Designing a minibinder for ribosomal protein uS5

This site on uS5, a protein of the small ribosomal subunit, mixes helices, strands and a loop, with oily side chains lying among charged ones. A binder must cover the nonpolar surface while offering partners to any polar groups it shuts away from water. All structures and binding outcomes here are computed, not measured, and may be mistaken.

Target sequence: MSNIGRNVSGDLKEKLISVNRVSKTVKGGRIFSFSALTVVGDGHGKVGFGYGKAREVPSAIQKAMEKARRNMIQVPLNNGTLQYSVTGSYTGSYIFMKPASNGTGIIAGGAMRSVLEVAGVHNVLAKTYGSTNPINVVRATMLVLESMKSPEMIALKRNKLVKEILENSYL

Starting binder, a helical chain of 68 residues: SQSERDFRKLINFLKRMAKLLSEDEFMRLVQAMLGHEISEVVKVIRQVEGMGPDEALAKVEEILGANQ

Predicted starting complex, target first:
């Protein structure tokens, strides 16, 4: 029985991916703020990302990390790699990821590498095409990972759908 | 958690540097850290903290390890 109530949380890995200055036109001129992009993961398939803005960089990073912790997904990994090859896109960023054997390591561009590292992917071949904007690359990566299914999950989903159909038939 | 304490060290370091550096210098430091430009980060820490090269390198390794 897993202990959800464990008070040890030293398993979370946290990474800062980017920090950018952001200007915004407002009444009376321009203001400057900062944006930060962070990722968090448990190294066992649980991963999230956050994008935060604040007037100061440390505050932007903290906001981004808080958002990342609240918006985590579970990725069904296969022996430290992906279940199958996948592609995805978000706003002009296109990504490709392919499972790899033990010993390959993480072959990926910076933003995508950070997501995969904290997620617990140890072996993968990945490539970004089009825009390399870190937020778009991270979003595309998260969408692809969120959609990934294991054979066991696919089988369970089919059984649930069959049970729902049978439960909704009127005898 | 150890990861949460390590990340808190990074945040506290950045807060301190933001008070000691100009905005341009601070952003240059942040970009150097994200790019793993070890010599640039060491140079800034030595300048700001006044520590020796071995001590500064050890601090950089701690900070970059927290961010990986």
């Amino acid at each position: 029985m897993s202990n959800i109530g464990r008070n040890v949380s030293g398993d979370l890995k946290e990474k800062l991916i980017s920090v950018n200055r952001v200007s915004k036109t407002v009444k009376g001129g321009r203001i400057f703020s900062f944006s930060a992009l962070t990722v968090v993961g448990d190294g066992h398939g649980k991963v999230g990302f956050g994008y935060g803005k604040a007037r100061e960089v440390p505050s932007a990073i903290q906001k981004a990390m808080e958002k990342a912790r609240r918006n985590m997904i579970q990725v069904p990994l296969n022996n430290g790699t992906l279940q199958y090859s996948v592609t995805g896109s978000y706003t002009g960023s296109y990504i490709f990821m392919k499972p790899a054997s033990n010993g390959t390591g993480i072959i990926a561009g910076g933003a995508m590498r950070s997501v995969l590292e904290v997620a617990g992917v140890h072996n993968v071949l990945a490539k970004t095409y089009g825009s390399t904007n870190p937020i778009n690359v991270v979003r595309a990566t998260m969408l692809v990972l969120e959609s990934m299914k294991s054979p066991e999950m696919i089988a369970l989903k089919r059984n649930k759908l069959v049970k729902e159909i049978l439960e909704n038939s009127y005898l | 958690s150890q990861s949460e304490r390590d990340f808190r060290k990074l945040i506290n370091f950045l807060k301190r540097m933001a008070k000691l550096l100009s905005e341009d210098e601070f952003m240059r430091l942040v970009q150097a850290m994200l790019g793993h430009e070890i010599s640039e980060v060491v140079k800034v820490i030595r300048q700001v903290e006044g520590m020796g090269p071995d001590e500064a390198l050890a601090k950089v390794e701690e900070i970059l390890g927290a961010n990986q």

Each trial mutates the running best, which at first is the starting binder.

1. Q: Binder Leu34, in a loop, rests against target Leu16 and Ser18. Estimate whether L34A improves, impairs or maintains binding. A: Likely impairs, by the prediction. The variant cannot be placed on the target with confidence, so its contacts are unknown. Alanine probably leaves too little side chain to cover this strand. Leu34 stays.

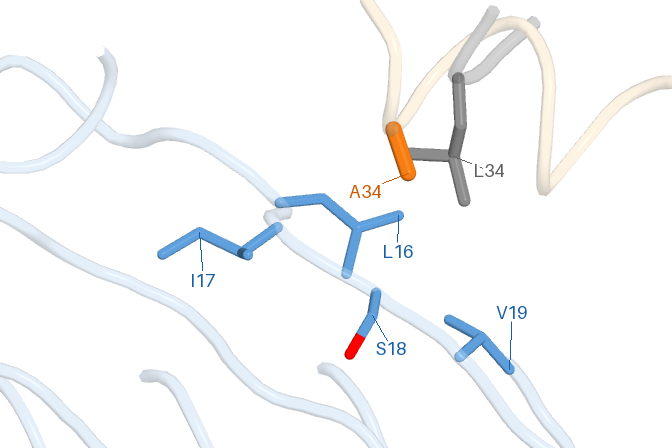
L34A beside target Leu16, Ile17, Ser18 and Val19, with the old side chain gray, the new one orange and target residues blue. In every panel, a dashed line is a polar contact in that particular model; the text counts only contacts that most of the models share.

2. Q: Binder Ala18, in the first helix, has no lasting contact with the target. Is the A18Q variant predicted to be better, worse or tied? A: Better. Gln18 just reaches target Glu56, Val57 and Pro58. A longer, flexible side chain with a polar tip may suit this partly charged edge, though such light contact is thin evidence. A18Q joins the running best.

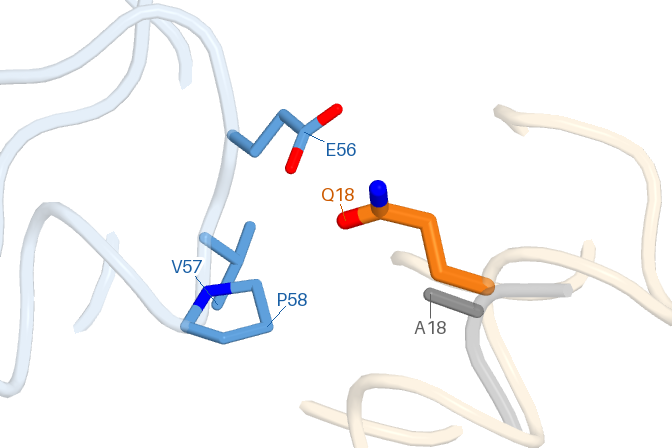
A18Q with target Glu56, Val57 and Pro58.

3. Q: Binder Ser3, early in the first helix, sits against target Leu12 and hydrogen-bonds to its backbone. Would S3W help or hurt the modelled interaction? A: Hurt. Trp3 touches target Leu12 and Arg69, but the hydrogen bond is gone. The added surface apparently does not repay the loss of a small hydroxyl that fits against the loop. Ser3 stays.

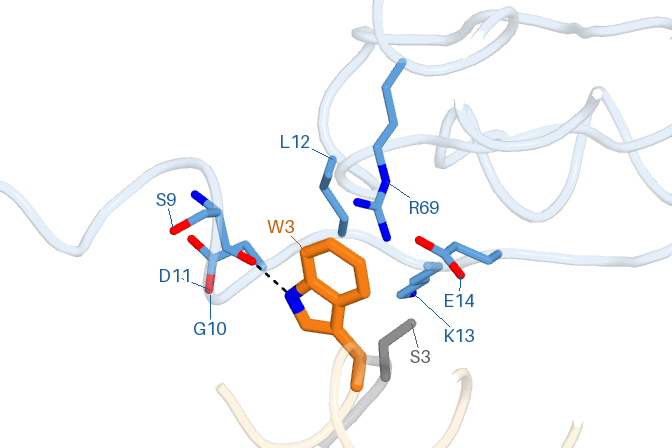
S3W with the target stretch from Ser9 to Glu14, and Arg69.

4. Q: Binder Asp24, in the second helix, only grazes target Arg21 in the running best. What does D24E do to predicted binding? A: Likely maintains it. The longer Glu24 forms a salt bridge with Arg21. Such a pair may gain little when water competes for both charges. The mutation is not kept.

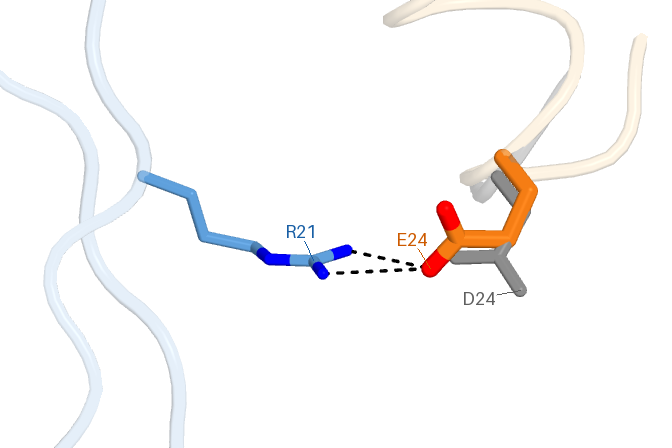
D24E with target Arg21.

5. Q: Binder Lys9, in the first helix, makes no regular target contact. Tag the prediction for K9R as better, worse or tie. A: Tie. Arg9 also stays clear of the target, and exchanging positive side chains away from the interface presumably changes little. Lys9 stays.

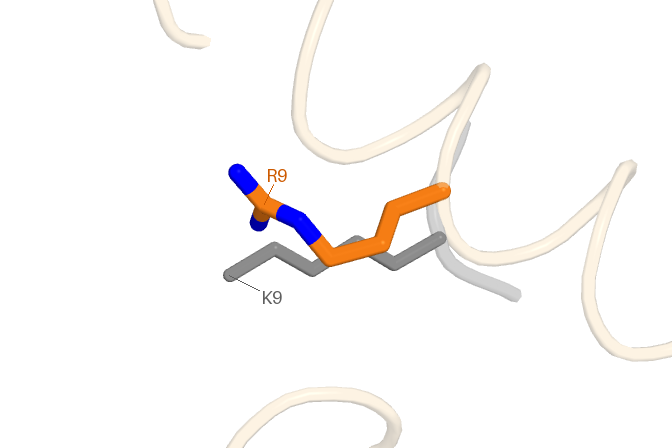
K9R, with no target residue near enough to be drawn.

6. Q: Binder Gln31, in the second helix, hydrogen-bonds to the backbone of target Val19. Would Q31I be expected to help or hurt binding? A: Hurt. Ile31 keeps no consistent contact with the target. Its hydrocarbon side chain cannot replace the amide's hydrogen bond, which plausibly explains the loss. Gln31 stays.

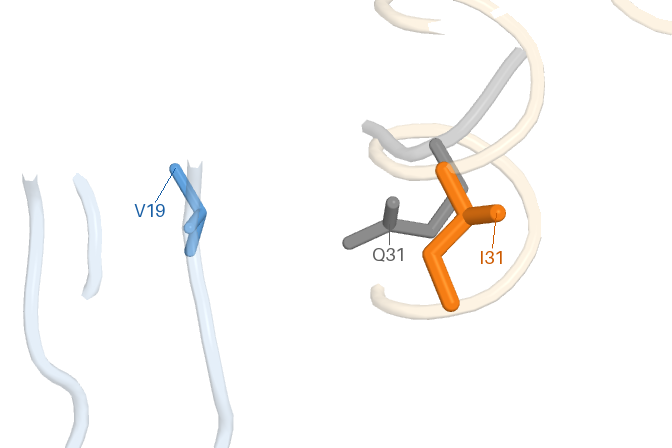
Q31I with target Val19.

7. Q: Binder Leu10, in the first helix, does not reliably touch the target. Estimate the effect of L10F on predicted binding. A: Likely improves. Phe10 reaches target Leu16, while binder Phe7 trades contact with target Glu14 for Gln62. The ring seems to fill nonpolar space that leucine leaves open. L10F joins A18Q in the running best.

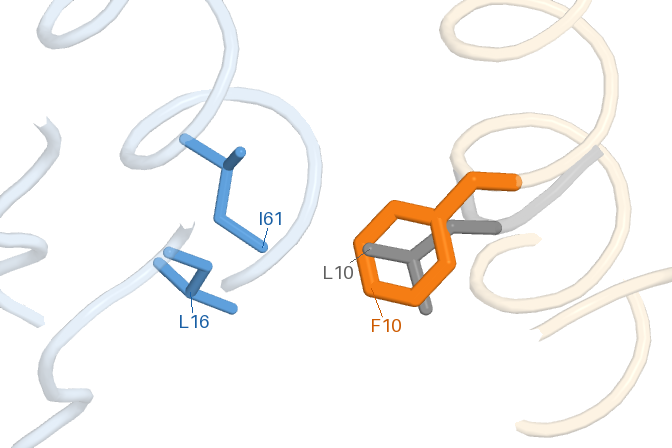
L10F with target Leu16 and Ile61.

8. Q: Binder Val30, in the second helix, lies against target Val19. Is V30I computed to be better, worse or a tie? A: A tie. Ile30 holds the same contact, while binder Leu34 loses touch with Val19. There seems to be room for the extra carbon but no net reward. Val30 stays.

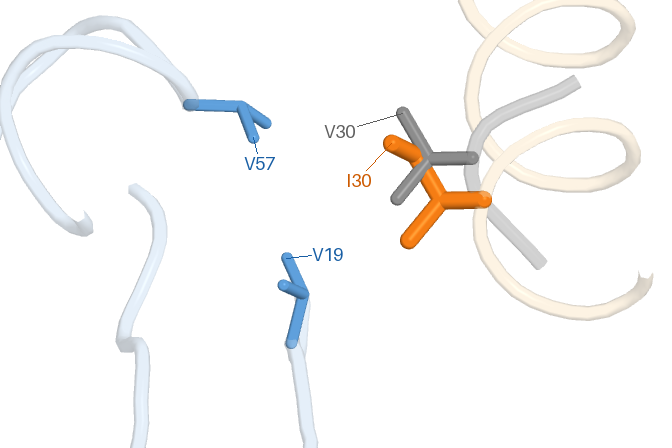
V30I with target Val19 and Val57.

9. Q: Binder Gln18 brushes target Glu56, Val57 and Pro58. Would Q18I help or hurt predicted binding? A: Hurt. Ile18 only skims Pro58. Binder Ser1 and Ser3 gain hydrogen bonds to target Asp11, but binder Phe7, Ile11 and Leu34 lose target Gln62, Pro58 and Val19, respectively. A branched, nonpolar residue may fit this edge less well and unsettle packing elsewhere. Gln18 stays.

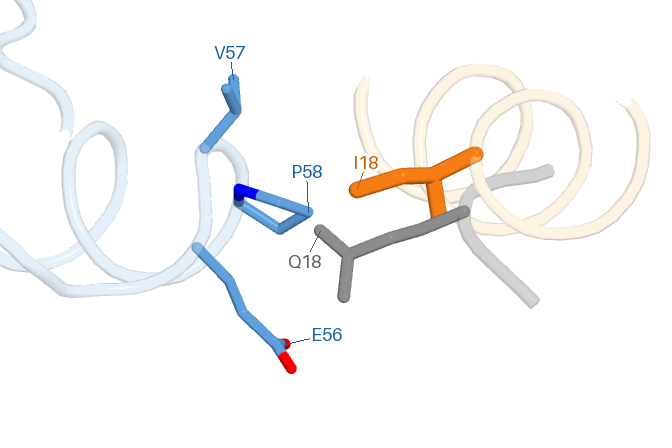
Q18I with target Glu56, Val57 and Pro58.

10. Q: Binder Phe10 leans on target Leu16. Does F10D improve, impair or maintain modelled binding? A: Likely impairs, and severely. No trustworthy bound arrangement emerges. Aspartate removes the ring and would put a charge in oily surroundings, probably a double cost. Phe10 stays.

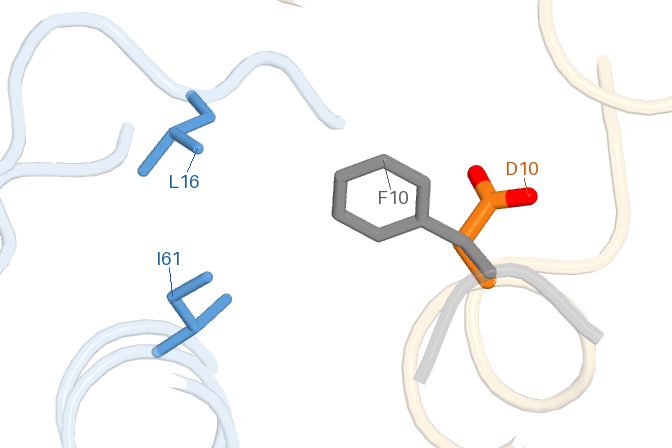
F10D with target Leu16 and Ile61.

11. Q: In the binder's first helix, Leu14 lightly touches target Pro58 and Ile61, and Gln18 grazes target Glu56, Val57 and Pro58. Tag the prediction for L14N + Q18F as better, worse or tie. A: Much worse. The binder's position on the target becomes uncertain. Asparagine may disrupt a nonpolar patch or weaken the helix, and phenylalanine may crowd the edge, but the effects cannot be separated. Neither mutation is kept.

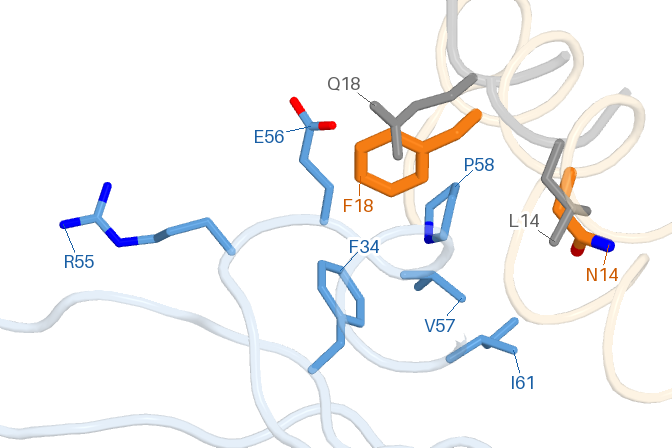
L14N + Q18F with target residues including Glu56, Val57, Pro58 and Ile61.

12. Q: Binder Gln18 skims the target from Glu56 to Pro58, and binder Phe26, in the second helix, rests on target Val57. Would Q18L + F26Y help or hurt the computed interaction? A: Hurt. Leu18 meets Glu56 and Tyr26 keeps Val57. Binder Ser1 gains target Asp11 and binder Phe7 trades target Gln62 for Glu14, while binder Ile11 loses Pro58 and Gln62. The looser seating of the first helix recalls Q18I, though the tyrosine hydroxyl could also contribute. Neither is kept.

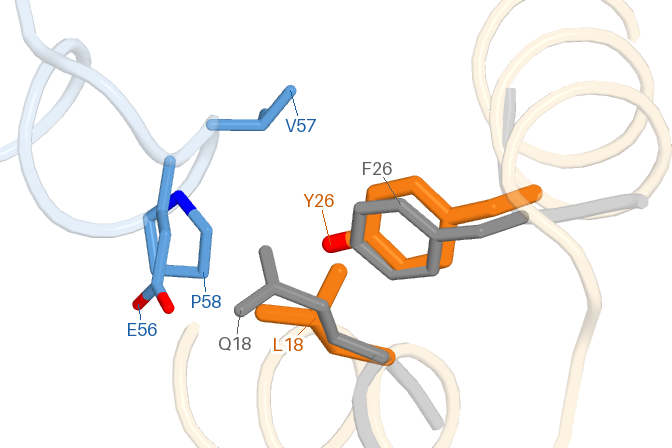
Q18L + F26Y with target Glu56, Val57 and Pro58.

13. Q: Binder Arg5, in the first helix, and Ala66, in the tail, both lack lasting target contacts. Estimate what R5K + A66Q does to predicted binding. A: Likely improves it, by a wide margin. Neither new residue engages the target. Elsewhere, binder Ser3 gains a backbone hydrogen bond with target Asp11 and contact with Leu12, and binder Gly35 gains a backbone hydrogen bond to target Lys15. Binder Phe10 loses target Leu16, Met27 loses target Phe34, and Gln31 loses its bond to target Val19. These shifts do not explain how the mutations act, and neither can be credited alone. Both join the running best.

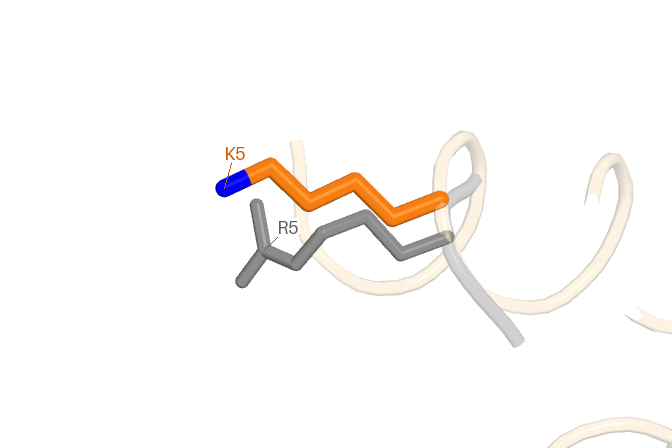
R5K, with no target residue near enough to be drawn.

14. Q: Binder Ser3 now nestles against target Asp11 and Leu12, hydrogen-bonding to the Gly10 and Leu12 backbones and, through its own backbone, to Asp11. Is S3Y predicted to be better, worse or tied? A: Far worse. Tyr3 touches target Leu12 and Lys13 without those bonds, and the binder shifts. Binder Gly35 loses its bonds to target Lys15 and Leu16, and Phe10 loses target Ile61, although binder Gln18, Met27 and Gln31 gain contacts. As with tryptophan, a large ring seems unable to reproduce serine's close polar fit. Ser3 stays.

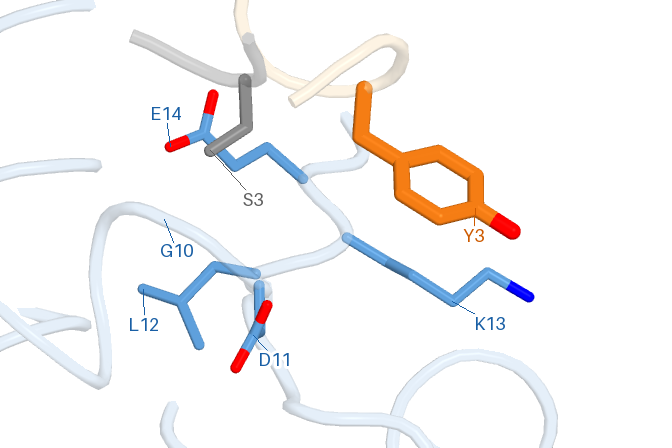
S3Y with the target stretch from Gly10 to Glu14.

15. Q: Binder Leu34 covers target Leu16, Ile17 and Ser18, while binder Ile38, in the third helix, touches target Glu14 and shares a backbone hydrogen bond with it. Would L34I + I38P help or hurt modelled binding? A: Hurt. Both new side chains keep the old partners, but the Glu14 bond disappears. Binder Ser3 also loses packing against target Leu12, while Gln31 regains its bond to target Val19. Proline has no backbone NH to donate, making it the likelier cause, though neither mutation is tested alone. Both are dropped.

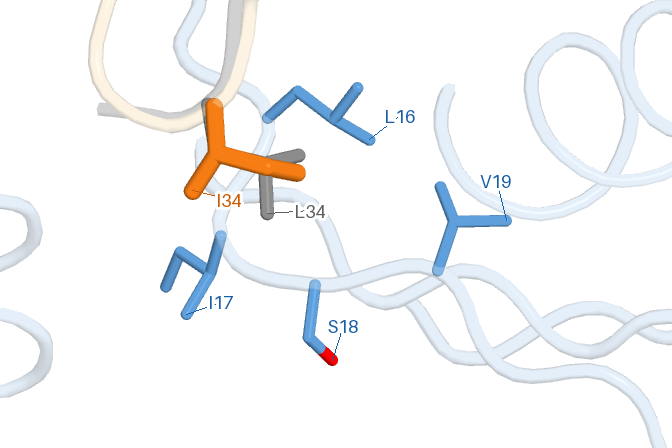
L34I with target Leu16, Ile17, Ser18 and Val19.

16. Q: Binder Met33, in the second helix, has no persistent target contact. Estimate how M33F affects computed binding. A: Likely impairs it greatly. Phe33 does not engage the target either. Binder Met27, Gln31 and Leu34 gain contacts, but Ser3 loses its bonds to target Gly10 and Asp11 and its packing against Leu12. The rigid ring may disturb the binder's own core, though the contacts do not establish that. Met33 stays.

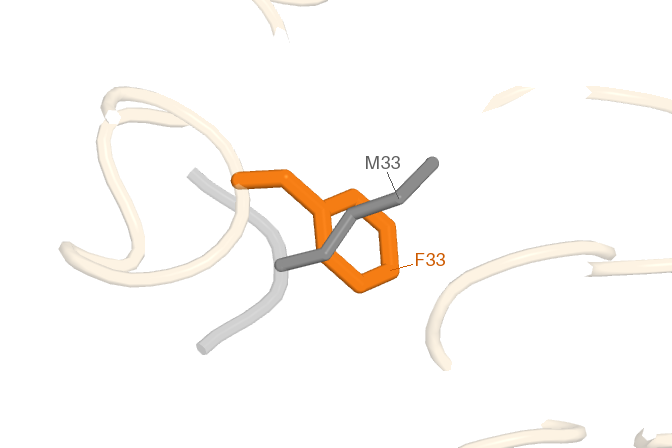
M33F, with no target residue near enough to be drawn.

17. Q: Binder Phe26 rests on target Val57, and binder Glu37, in a loop, lies along target Lys13 and Lys15. Tag the prediction for F26L + E37Q as better, worse or tie. A: Tie. Leu26 and Gln37 keep the same partners, while binder Gln18 settles against target Glu56 and binder Glu23 against target Arg21 and Phe34. Neither the ring nor the charge appears essential, unless opposite effects cancel. Neither mutation is kept.

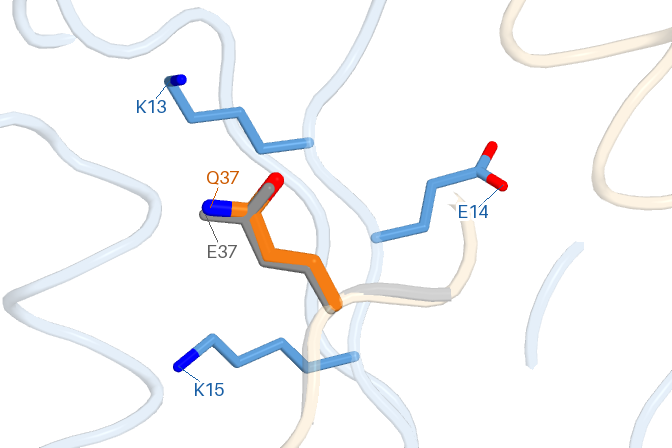
E37Q with target Lys13, Glu14 and Lys15.

The best design overall comes from trial 13. It carries R5K + L10F + A18Q + A66Q and is predicted to bind far better than the start, with a confidently modelled interface.

Final binder sequence: SQSEKDFRKFINFLKRMQKLLSEDEFMRLVQAMLGHEISEVVKVIRQVEGMGPDEALAKVEEILGQNQ

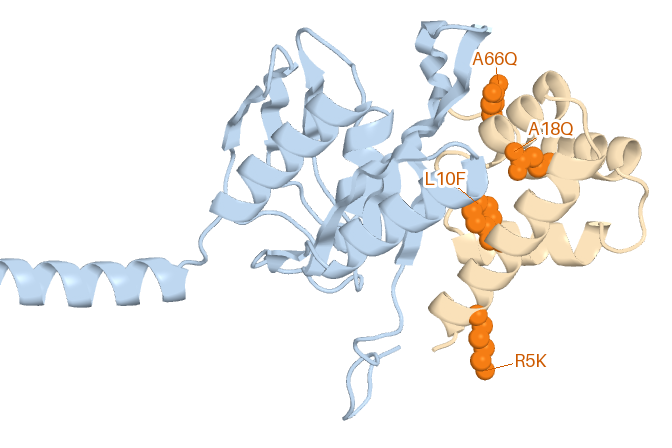
The whole final complex, with the target pale blue, the binder pale orange and side chains that differ from the start as orange spheres.

The predictions favor a nonpolar center flanked by hydrogen bonds to the target backbone. Binder Phe7, Phe10, Ile11 and Lys15 cover the target helix around Pro58, Ile61, Gln62 and Met65. Of these, only position 10 is varied, and it prefers an aromatic ring to leucine or aspartate. Binder positions 26, 30 and 34 supply hydrophobic side chains for target Val57, Val19 and the Leu16 to Ser18 strand, with some latitude at 26 and 30.

Around that center, the predictions favor a small hydrogen-bonding serine at binder position 3 for the target's Gly10 to Leu12 loop, and glutamine at 18 beside target Glu56. They also favor keeping the backbone at binder Gly35 and Ile38 free to pair with target Glu14 to Leu16. Binder Glu23 forms a salt bridge with target Arg21, but adding another from position 24 brings no predicted gain.

The changes to avoid in the binder are large rings at 3 or 33, aspartate at 10, isoleucine at 18 or 31, alanine at 34 and probably proline at 38. Positions that never touch the target deserve care too, since they can move the prediction strongly in either direction.